User: How can an antibody grip a site that mixes charged side chains, hydrophobic patches and the exposed backbone of a strand? My target is a DUF503 domain-containing protein from Dactylosporangium.

Target: MYTGTAVFDLLLPDDSRSLKAKRSYVRPLIAYLRKFEVSVAEVGALDLTGRTEVGIAVVAAEAAHVREVLDTCERAVAGRPEFELLSVRRRLHGGDDE

Starting Fv: VH: QVQLQESGPGLVKPSETLSLTCTVSGGSGSISGYIWGWIRQPPGKGLEWIGSIMDLAGAKYNPSLKSRVTISVDTSKNQFSLKMNSMTAADTAVYYCARVGVGSVFGGVTPVPKYFEYWGQGTLVTVSS VL: QSALTQPPSVSGAPGQRVAISCTGSSANIGAGFPVHWYQQLPRTAPKLLIYGTSIRPSGVPDRFSGSQSGTSASLVITGLQPEDEADYFCQSFDRSLRAQVFGTGTKVTVL

This is the structural model for those sequences.
């Protein structure tokens, strides 16, 4: 069993100047990512209006499947015009991590 | 291997609209689920990113061109297109379509690479009366 | 005015080492965004040479290497070959412009 995680560090549009405005950008992204059958949540930069971190997690029998799902999600995030994807943190667990 | 080919007119009159199409074929040549871009190169000069699109997610444009550029996708024909309004002599260039690559590795923090992994052969567009 | 500046030309004899700089700012390379490199042979489309600052795609010889430090990046060609004569462009993201930006280009001449 393999578990993969990714955290996407995102720059929001210039008009995201309140936490309410931020939610209007972030909520649709989270809903979209759920369609790839991943666990997804906002996991960082919660008090910043112009920035966010969105985390995902997936489990699969094979590491290659985990990579495929994470790649699909990363492309989906990178393709959204309202965000700039600044960095990604990926972890893979399973098969003794060694 | 994915192949890209630009098509459209080689000559456009000043003030008119350029319309180019990129046809995607070969390999895992599905247009859905990937990011596609347009880049141009004036003769003897450097490269300028015009914009990119992902089907169902929308398009992102170079802010210097945004007011006159539209990029769209036609999944039924496996094509994406560029329209650029109000053409001038300064818009004379070779226009390339490309697939945008992204990819991160496990371990540590990876600044996101957004690069152009496959390019079409380019099509020259001349703006002249 | 270009966000990424390269020397207009560099030259070397076959077998020598040449280096091409790509100078940016705190809005692009200095913000940690990776640098990609493209080779453009005469009358052809650009071809991806290096991505993610230092990663060679399959089929690119190991005599090409890339690095990044501070606000600048470098492409190094060791063991220069006649077929390396081409234009080379760097590329990165600029967060102030919110745009992908290309370097001014460098013509490599093999003597």
């Amino acid at each position: 069993m393999y578990t993969g995680t990714a955290v996407f560090d995102l720059l929001l549009p210039d008009d995201s100047r309140s936490l309410k405005a931020k939610r209007s950008y972030v909520r649709p992204l989270i809903a979209y990512l759920r369609k790839f059958e991943v666990s997804v949540a906002e996991v960082g930069a919660l008090d910043l209006t112009g920035r966010t971190e969105v985390g995902i997690a997936v489990v699969a029998a094979e590491a290659a499947h985990v990579r495929e799902v994470l790649d699909t999600c990363e492309r989906a995030v990178a393709g959204r015009p309202e965000f700039e994807l600044l960095s990604v943190r990926r972890r893979l667990h399973g098969g003794d991590d060694e | 291997q994915v192949q890209l080919q630009e098509s459209g007119p080689g000559l456009v009159k000043p003030s008119e609209t350029l319309s180019l199409t990129c046809t995607v074929s070969g390999g895992s040549g599905s247009i859905s689920g990937y990011i596609w871009g347009w880049i141009r190169q004036p003769p003897g000069k450097g490269l300028e990113w015009i914009g990119s699109i992902m089907d169902l997610a929308g398009a992102k444009y170079n802010p210097s061109l945004k007011s006159r550029v539209t990029i769209s996708v036609d999944t039924s024909k496996n094509q994406f297109s560029l329209k650029m309004n109000s053409m001038t002599a300064a818009d004379t260039a070779v226009y390339y379509c490309a697939r945008v690559g992204v990819g991160s590795v496990f371990g540590g923090v990876t600044p996101v690479p957004k690069y152009f992994e496959y390019w079409g052969q380019g099509t020259l567009v001349t703006v002249s009366s | 005015q270009s966000a990424l500046t390269q020397p207009p030309s560099v030259s070397g004899a076959p077998g020598q080492r040449v280096a091409i700089s790509c100078t940016g700012s705190s809005a692009n390379i200095g913000a940690g965004f990776p640098v990609h490199w493209y080779q453009q042979l005469p009358r052809t489309a650009p071809k991806l040479l290096i991505y993610g600052t230092s990663i060679r795609p399959s089929g690119v010889p190991d005599r090409f290497s890339g690095s990044q430090s501070g606000t600048s990046a470098s492409l190094v060609i060791t063991g220069l070959q006649p077929e390396d004569e081409a234009d080379y462009f760097c590329q990165s993201f600029d967060r102030s412009l919110r745009a992908q930006v290309f370097g001014t280009g460098t013509k490599v001449t093999v003597l």

Model: It has to suit all three kinds of surface at once. Every structure here is modelled, and every verdict on binding is a prediction drawn from those models, not a measurement. Numbering runs sequentially along each chain, and each variant is compared with the parent, the best design so far.

User: Is heavy-chain G33->I, G108->T and K114->R worth synthesizing if my goal is tighter predicted binding? G33's backbone bonds to target R75, G108 grazes the strand, and K114 pairs with target E84.

Model: No, it is predicted to bind worse. I33 keeps its bond and T108 stays peripheral, but R114 loses the salt bridge and heavy-chain V112 loses its backbone bond to target L86. Positive charge alone seems insufficient at 114.

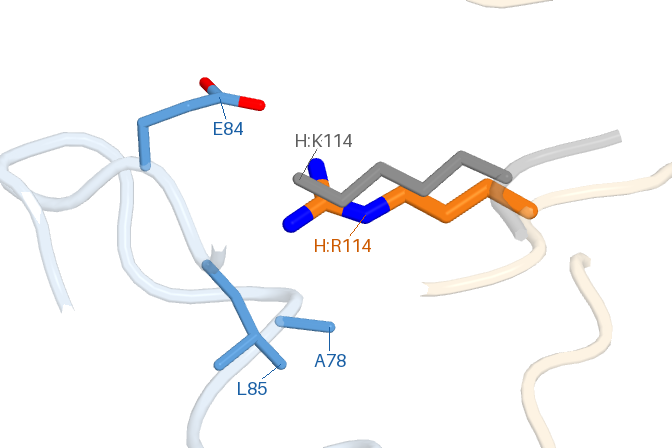
Heavy-chain K114->R near target A78, E84 and L85, with old side chains gray, new ones orange and target residues blue. These views use one predicted model apiece and draw its polar contacts as dashes; the text goes by what most predictions agree on, which may be fewer bonds.

User: What is the impact of heavy-chain G33->Y, Y34->L and S104->F? The first two contact target R75, while S104 hydrogen-bonds to E74.

Model: Predicted binding strength decreases. Y33 trades its bond for contact with target F36, and L34 still meets R75. F104 lies against D71 and E74, where a ring probably makes a poor substitute for a hydroxyl.

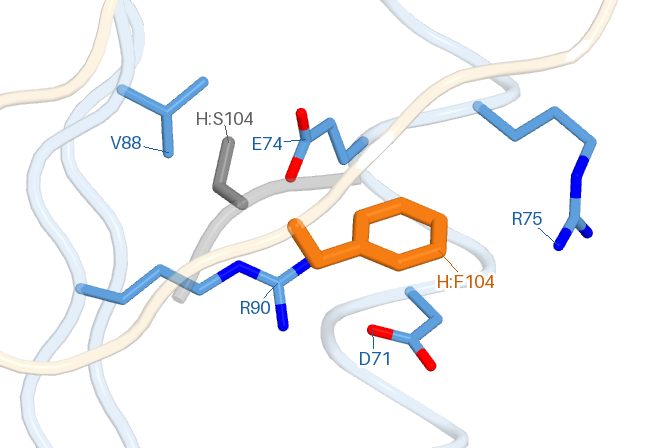
Heavy-chain S104->F among target D71, E74, V88 and R90.

User: Predict the consequence of heavy-chain F106->N and V112->P. F106 nestles among target R67, L70 and R90 to L92; V112 pairs with L86's backbone.

Model: Weaker engagement is expected. N106 finds no stable contact, and P112, lacking a backbone NH, loses the pairing. Either loss could be responsible.

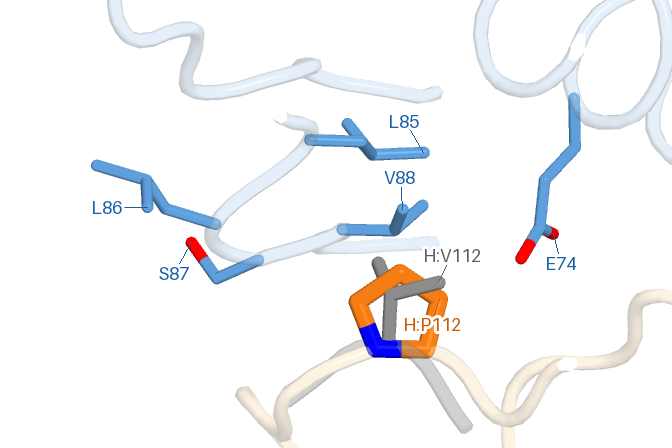
Heavy-chain V112->P beside target L85 to V88.

User: With heavy-chain V105->D and V109->P plus light-chain F33->S, is the binder predicted to become less sticky? These residues respectively graze target R90, touch R89 and touch L86.

Model: No, it is predicted to become stickier, making this the new parent. D105 forms a salt bridge with target R67, P109 retains R89, and S33 lets go. Heavy-chain G107 and G108 gain backbone bonds to target R91. Charge pairing and a stiffer loop may both help.

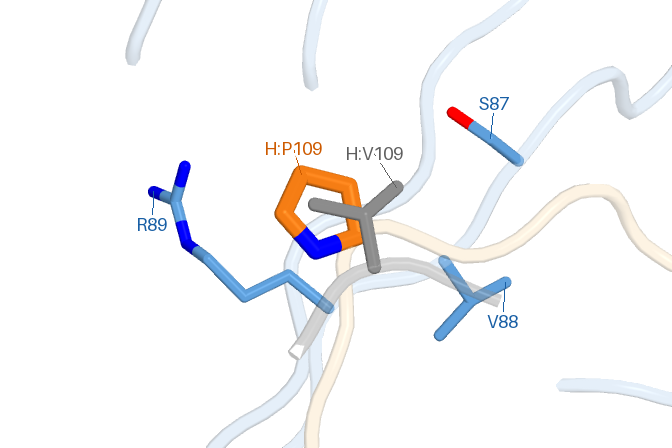
Heavy-chain V109->P beside target S87, V88 and R89.

User: Does modelled binding rise after heavy-chain F106->E and V112->Y? F106 fills its patch around target L70, and V112 lies along L85 to V88.

Model: No, predicted binding falls sharply. Y112 keeps the backbone pairing and adds a bond to target E74, but E106 disengages and the R91 bonds vanish. Despite its arginines, that patch seems to want a ring.

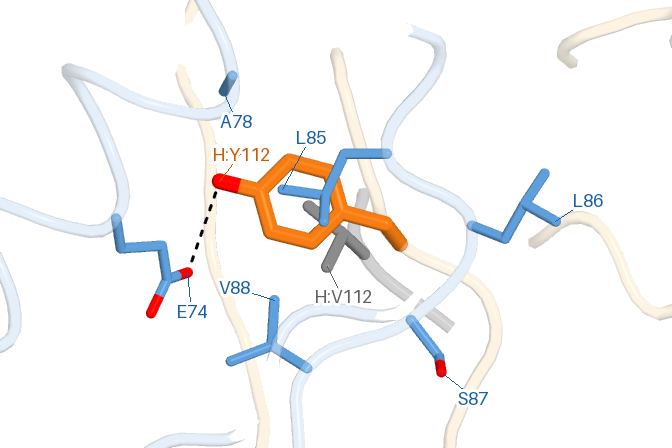
Heavy-chain V112->Y near target E74, A78 and L85 to V88.

User: Is heavy-chain G108->D, T110->G and V112->T worth making? Their backbones bond to target R91, V88 and L86, respectively.

Model: No, it is expected to bind worse. All those bonds disappear, suggesting that side chains here help hold the loop against the strand.

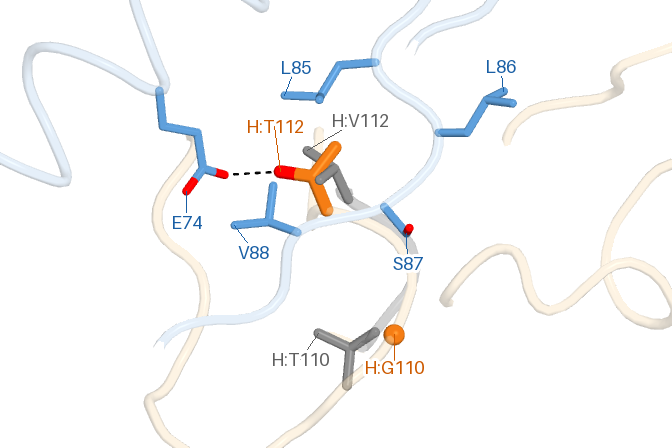
Heavy-chain V112->T and T110->G along target L85 to V88.

User: Identify the impact of heavy-chain S104->I and D105->Y. S104 bonds to target E74, and D105 pairs with R67.

Model: Predicted strength drops greatly. I104 rests on target D71 and R90, while Y105 only brushes R90. Added bulk apparently cannot replace the polar links.

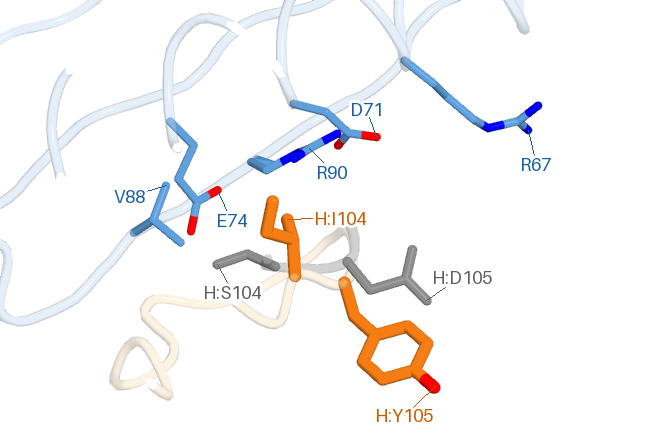
Heavy-chain S104->I and D105->Y near target R67, D71, E74 and R90.

User: What follows from heavy-chain M54->V and P109->W with light-chain R98->W? M54 covers target R75, A76 and G79, P109 touches R89, and R98 bonds to L12 and D14.

Model: Predicted engagement is about the same, so the parent stays. W109 spreads across more target surface, but V54 keeps only G79, and W98 swaps polar bonds for packing on L11, F83 and E84. Gains and losses may cancel.

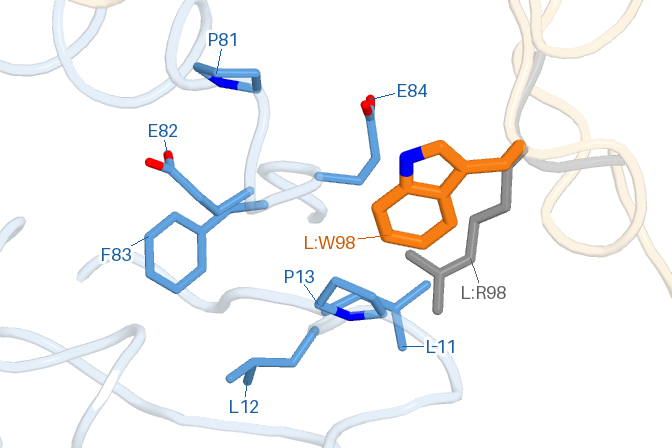
Light-chain R98->W near target L11, L12, F83 and E84.

User: Are heavy-chain Y34->E, A57->L and F106->W expected to make it less sticky? These residues currently touch target R75, R80 and the L70 patch, respectively.

Model: No, it is predicted to be stickier, and this becomes the parent. E34 forms a salt bridge with R75, L57 reaches target Y32, and W106 fills the same patch with a larger ring. Each could contribute.

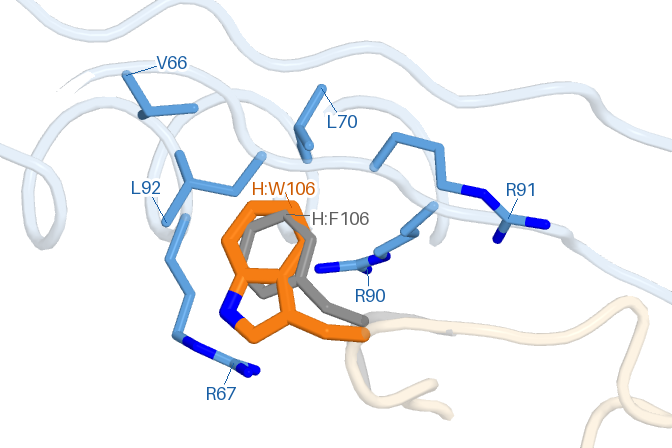
Heavy-chain F106->W against target R67, L70 and R90 to L92.

User: Determine whether computed binding rises after heavy-chain L57->I and V102->N with light-chain F93->D. L57 touches target Y32, V102 touches E74 and A78, and F93 rests on E84.

Model: No, it is predicted to fall. I57 keeps Y32, but N102 loses its packing and heavy-chain E34 loses its salt bridge. D93 also puts negative charge beside E84, a likely source of repulsion.

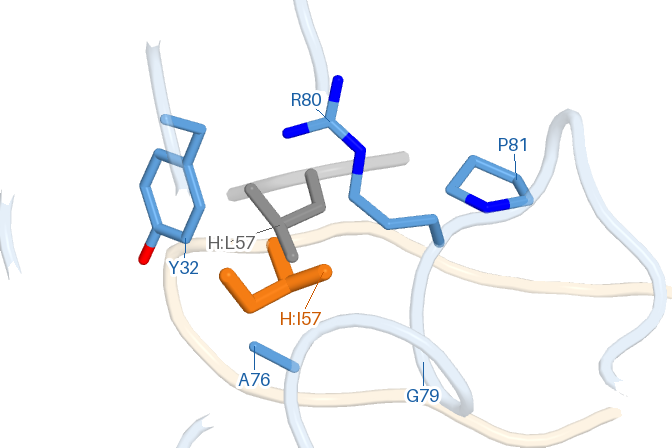
Heavy-chain L57->I near target Y32, G79 and R80.

User: Would heavy-chain G58->M, W106->F and K114->Y be worth synthesizing? G58 skims target G79 and P81, W106 occupies the L70 patch, and K114 bonds to E84 and L85.

Model: No, its predicted binding is weaker. M58 adds little and F106 keeps the same neighbours, while Y114 forfeits the lysine's bonds. That loss is a plausible cause, though the smaller ring at 106 may matter too.

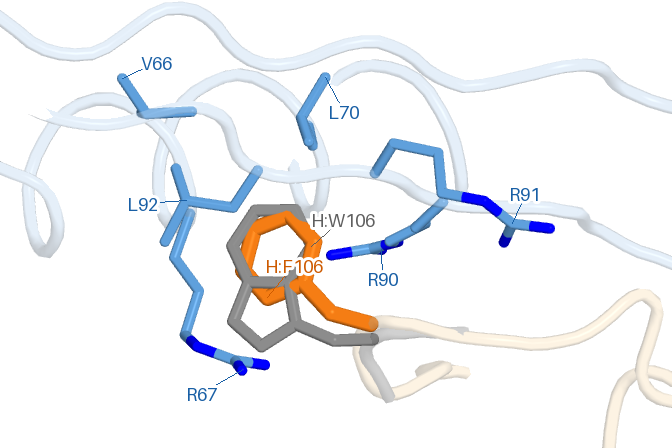
Heavy-chain W106->F against target R67, L70 and R90 to L92.

User: How do heavy-chain E34->Y, G58->L and A59->T affect predicted strength? E34 pairs with target R75, and the others skim P81.

Model: Modelled strength decreases. Y34 merely leans on R75, and T59 stays marginal. L58 gains target R80 and P81, but heavy-chain L57 leaves Y32. The new packing seems not to repay these losses.

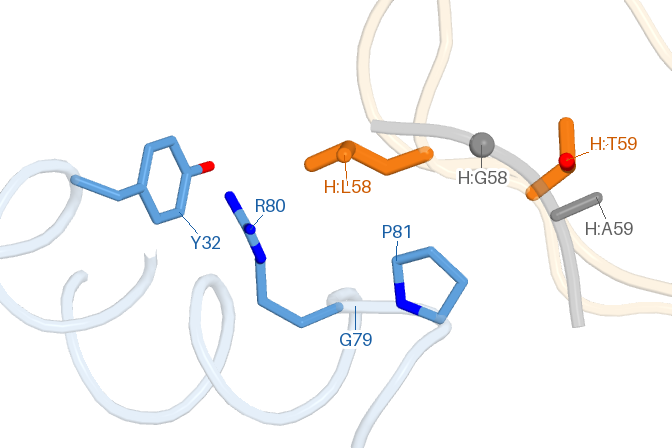
Heavy-chain G58->L and A59->T near target Y32, R80 and P81.

User: Predict the consequence of heavy-chain G33->D, G58->F and G107->D. G33 bonds to target R75, G58 skims P81, and G107 bonds to R90 and R91.

Model: Much weaker engagement is expected. F58 reaches target Y32, which heavy-chain L57 vacates, and both aspartates lose the glycines' backbone bonds. Those bonds may depend on glycine's small size or flexibility.

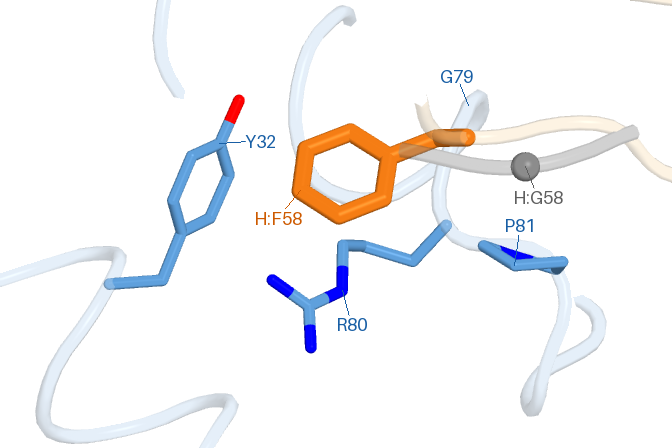
Heavy-chain G58->F near target Y32, R80 and P81.

User: Is it predicted to be less sticky with heavy-chain K60->L, S104->D and G107->A? K60 bonds to target A78, F83 and E84, S104 to E74, and G107 to R90 and R91.

Model: Yes, it is predicted to be far less sticky. No reliable bound arrangement emerges, so new contacts cannot be read. Losing the lysine's charge, placing an acid beside E74 and crowding the strand are all suspects.

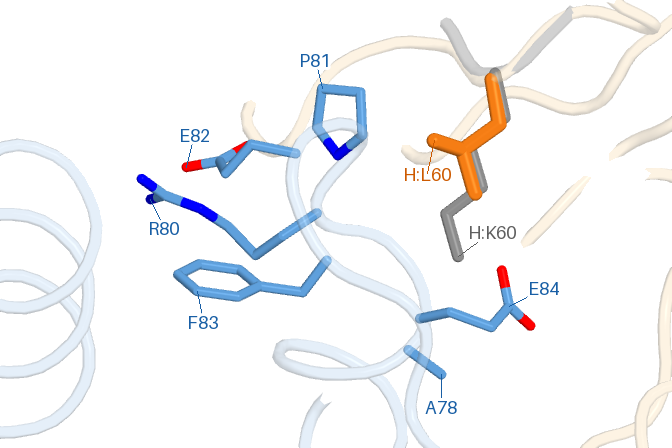
Heavy-chain K60->L laid onto the parent's pose, near target A78, P81, F83 and E84.

User: Does modelled binding rise after heavy-chain G108->I and light-chain R95->K? G108 bonds to target R91, while R95 touches L86 and sits near R51.

Model: No, predicted binding falls steeply. K95 keeps the same neighbours, but I108 and heavy-chain G107 both lose their bonds to R91. A branched residue probably distorts this turn.

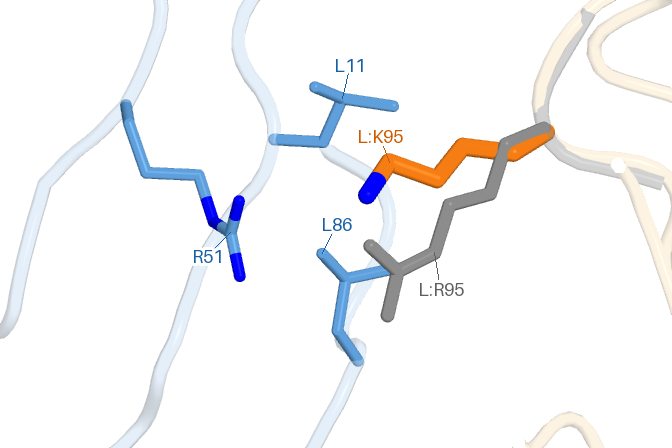
Light-chain R95->K near target L11, R51 and L86.

User: Is light-chain F93->L and R95->I worth synthesizing? F93 rests on target E84, and R95 touches L86 close to positively charged R51.

Model: Yes, likely worth it: predicted binding improves, and both changes carry forward. L93 still meets E84, and I95 keeps L86 without facing R51 with a like charge. Relieved repulsion is the likely explanation, though neither change is tested alone.

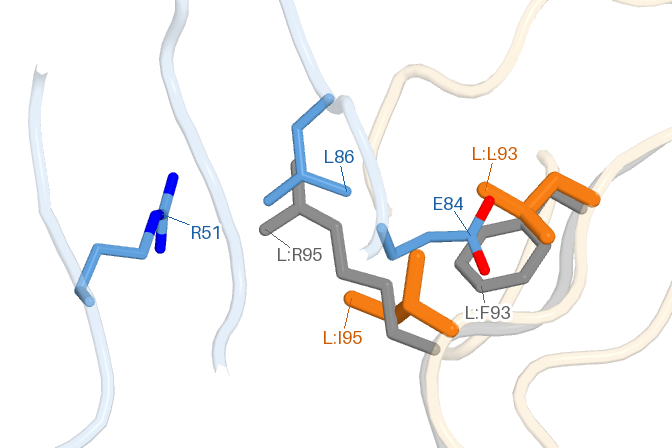
Light-chain R95->I and F93->L near target R51, E84 and L86.

User: Which design is best overall, and what does this target want?

Model: That last variant, which is predicted to bind far better than the start in a confidently modelled complex. It carries heavy-chain Y34->E, A57->L, V105->D, F106->W and V109->P, plus light-chain F33->S, F93->L and R95->I.

Final Fv: VH: QVQLQESGPGLVKPSETLSLTCTVSGGSGSISGEIWGWIRQPPGKGLEWIGSIMDLLGAKYNPSLKSRVTISVDTSKNQFSLKMNSMTAADTAVYYCARVGVGSDWGGPTPVPKYFEYWGQGTLVTVSS VL: QSALTQPPSVSGAPGQRVAISCTGSSANIGAGSPVHWYQQLPRTAPKLLIYGTSIRPSGVPDRFSGSQSGTSASLVITGLQPEDEADYFCQSLDISLRAQVFGTGTKVTVL

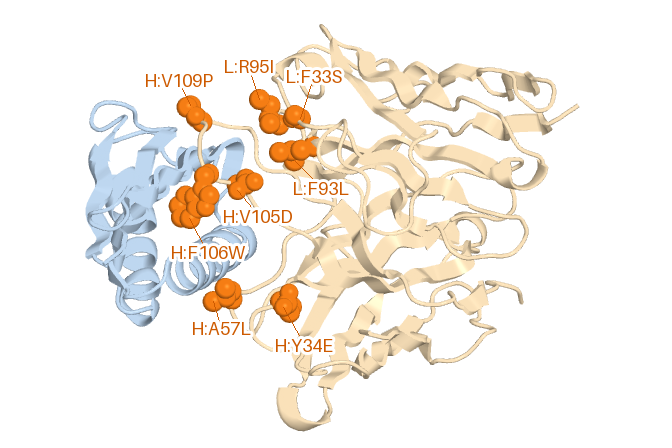
The whole final complex, with the target pale blue, the binder pale orange and side chains differing from the start as orange spheres.

Since changes come in groups, individual credit is uncertain. The predictions favor a heavy-chain CDR3 that pairs with the target strand from L86 to R91 through G107, G108, T110 and V112, with an aromatic ring at 106 over target L70 and L92.

Around that core, they favor heavy-chain acids at 34 and 105 for target R75 and R67, lysines at 60 and 114 for E84, a small hydroxyl at 104 for E74, and leucine at 57 for Y32. On the light chain, they favor nonpolar residues at 93 and 95.

They disfavor replacing heavy-chain glycines 33, 58, 107 or 108, putting small polar or acidic residues at 106, trading polar bonds for bulk at 104, and placing like charges beside target E84 or R51.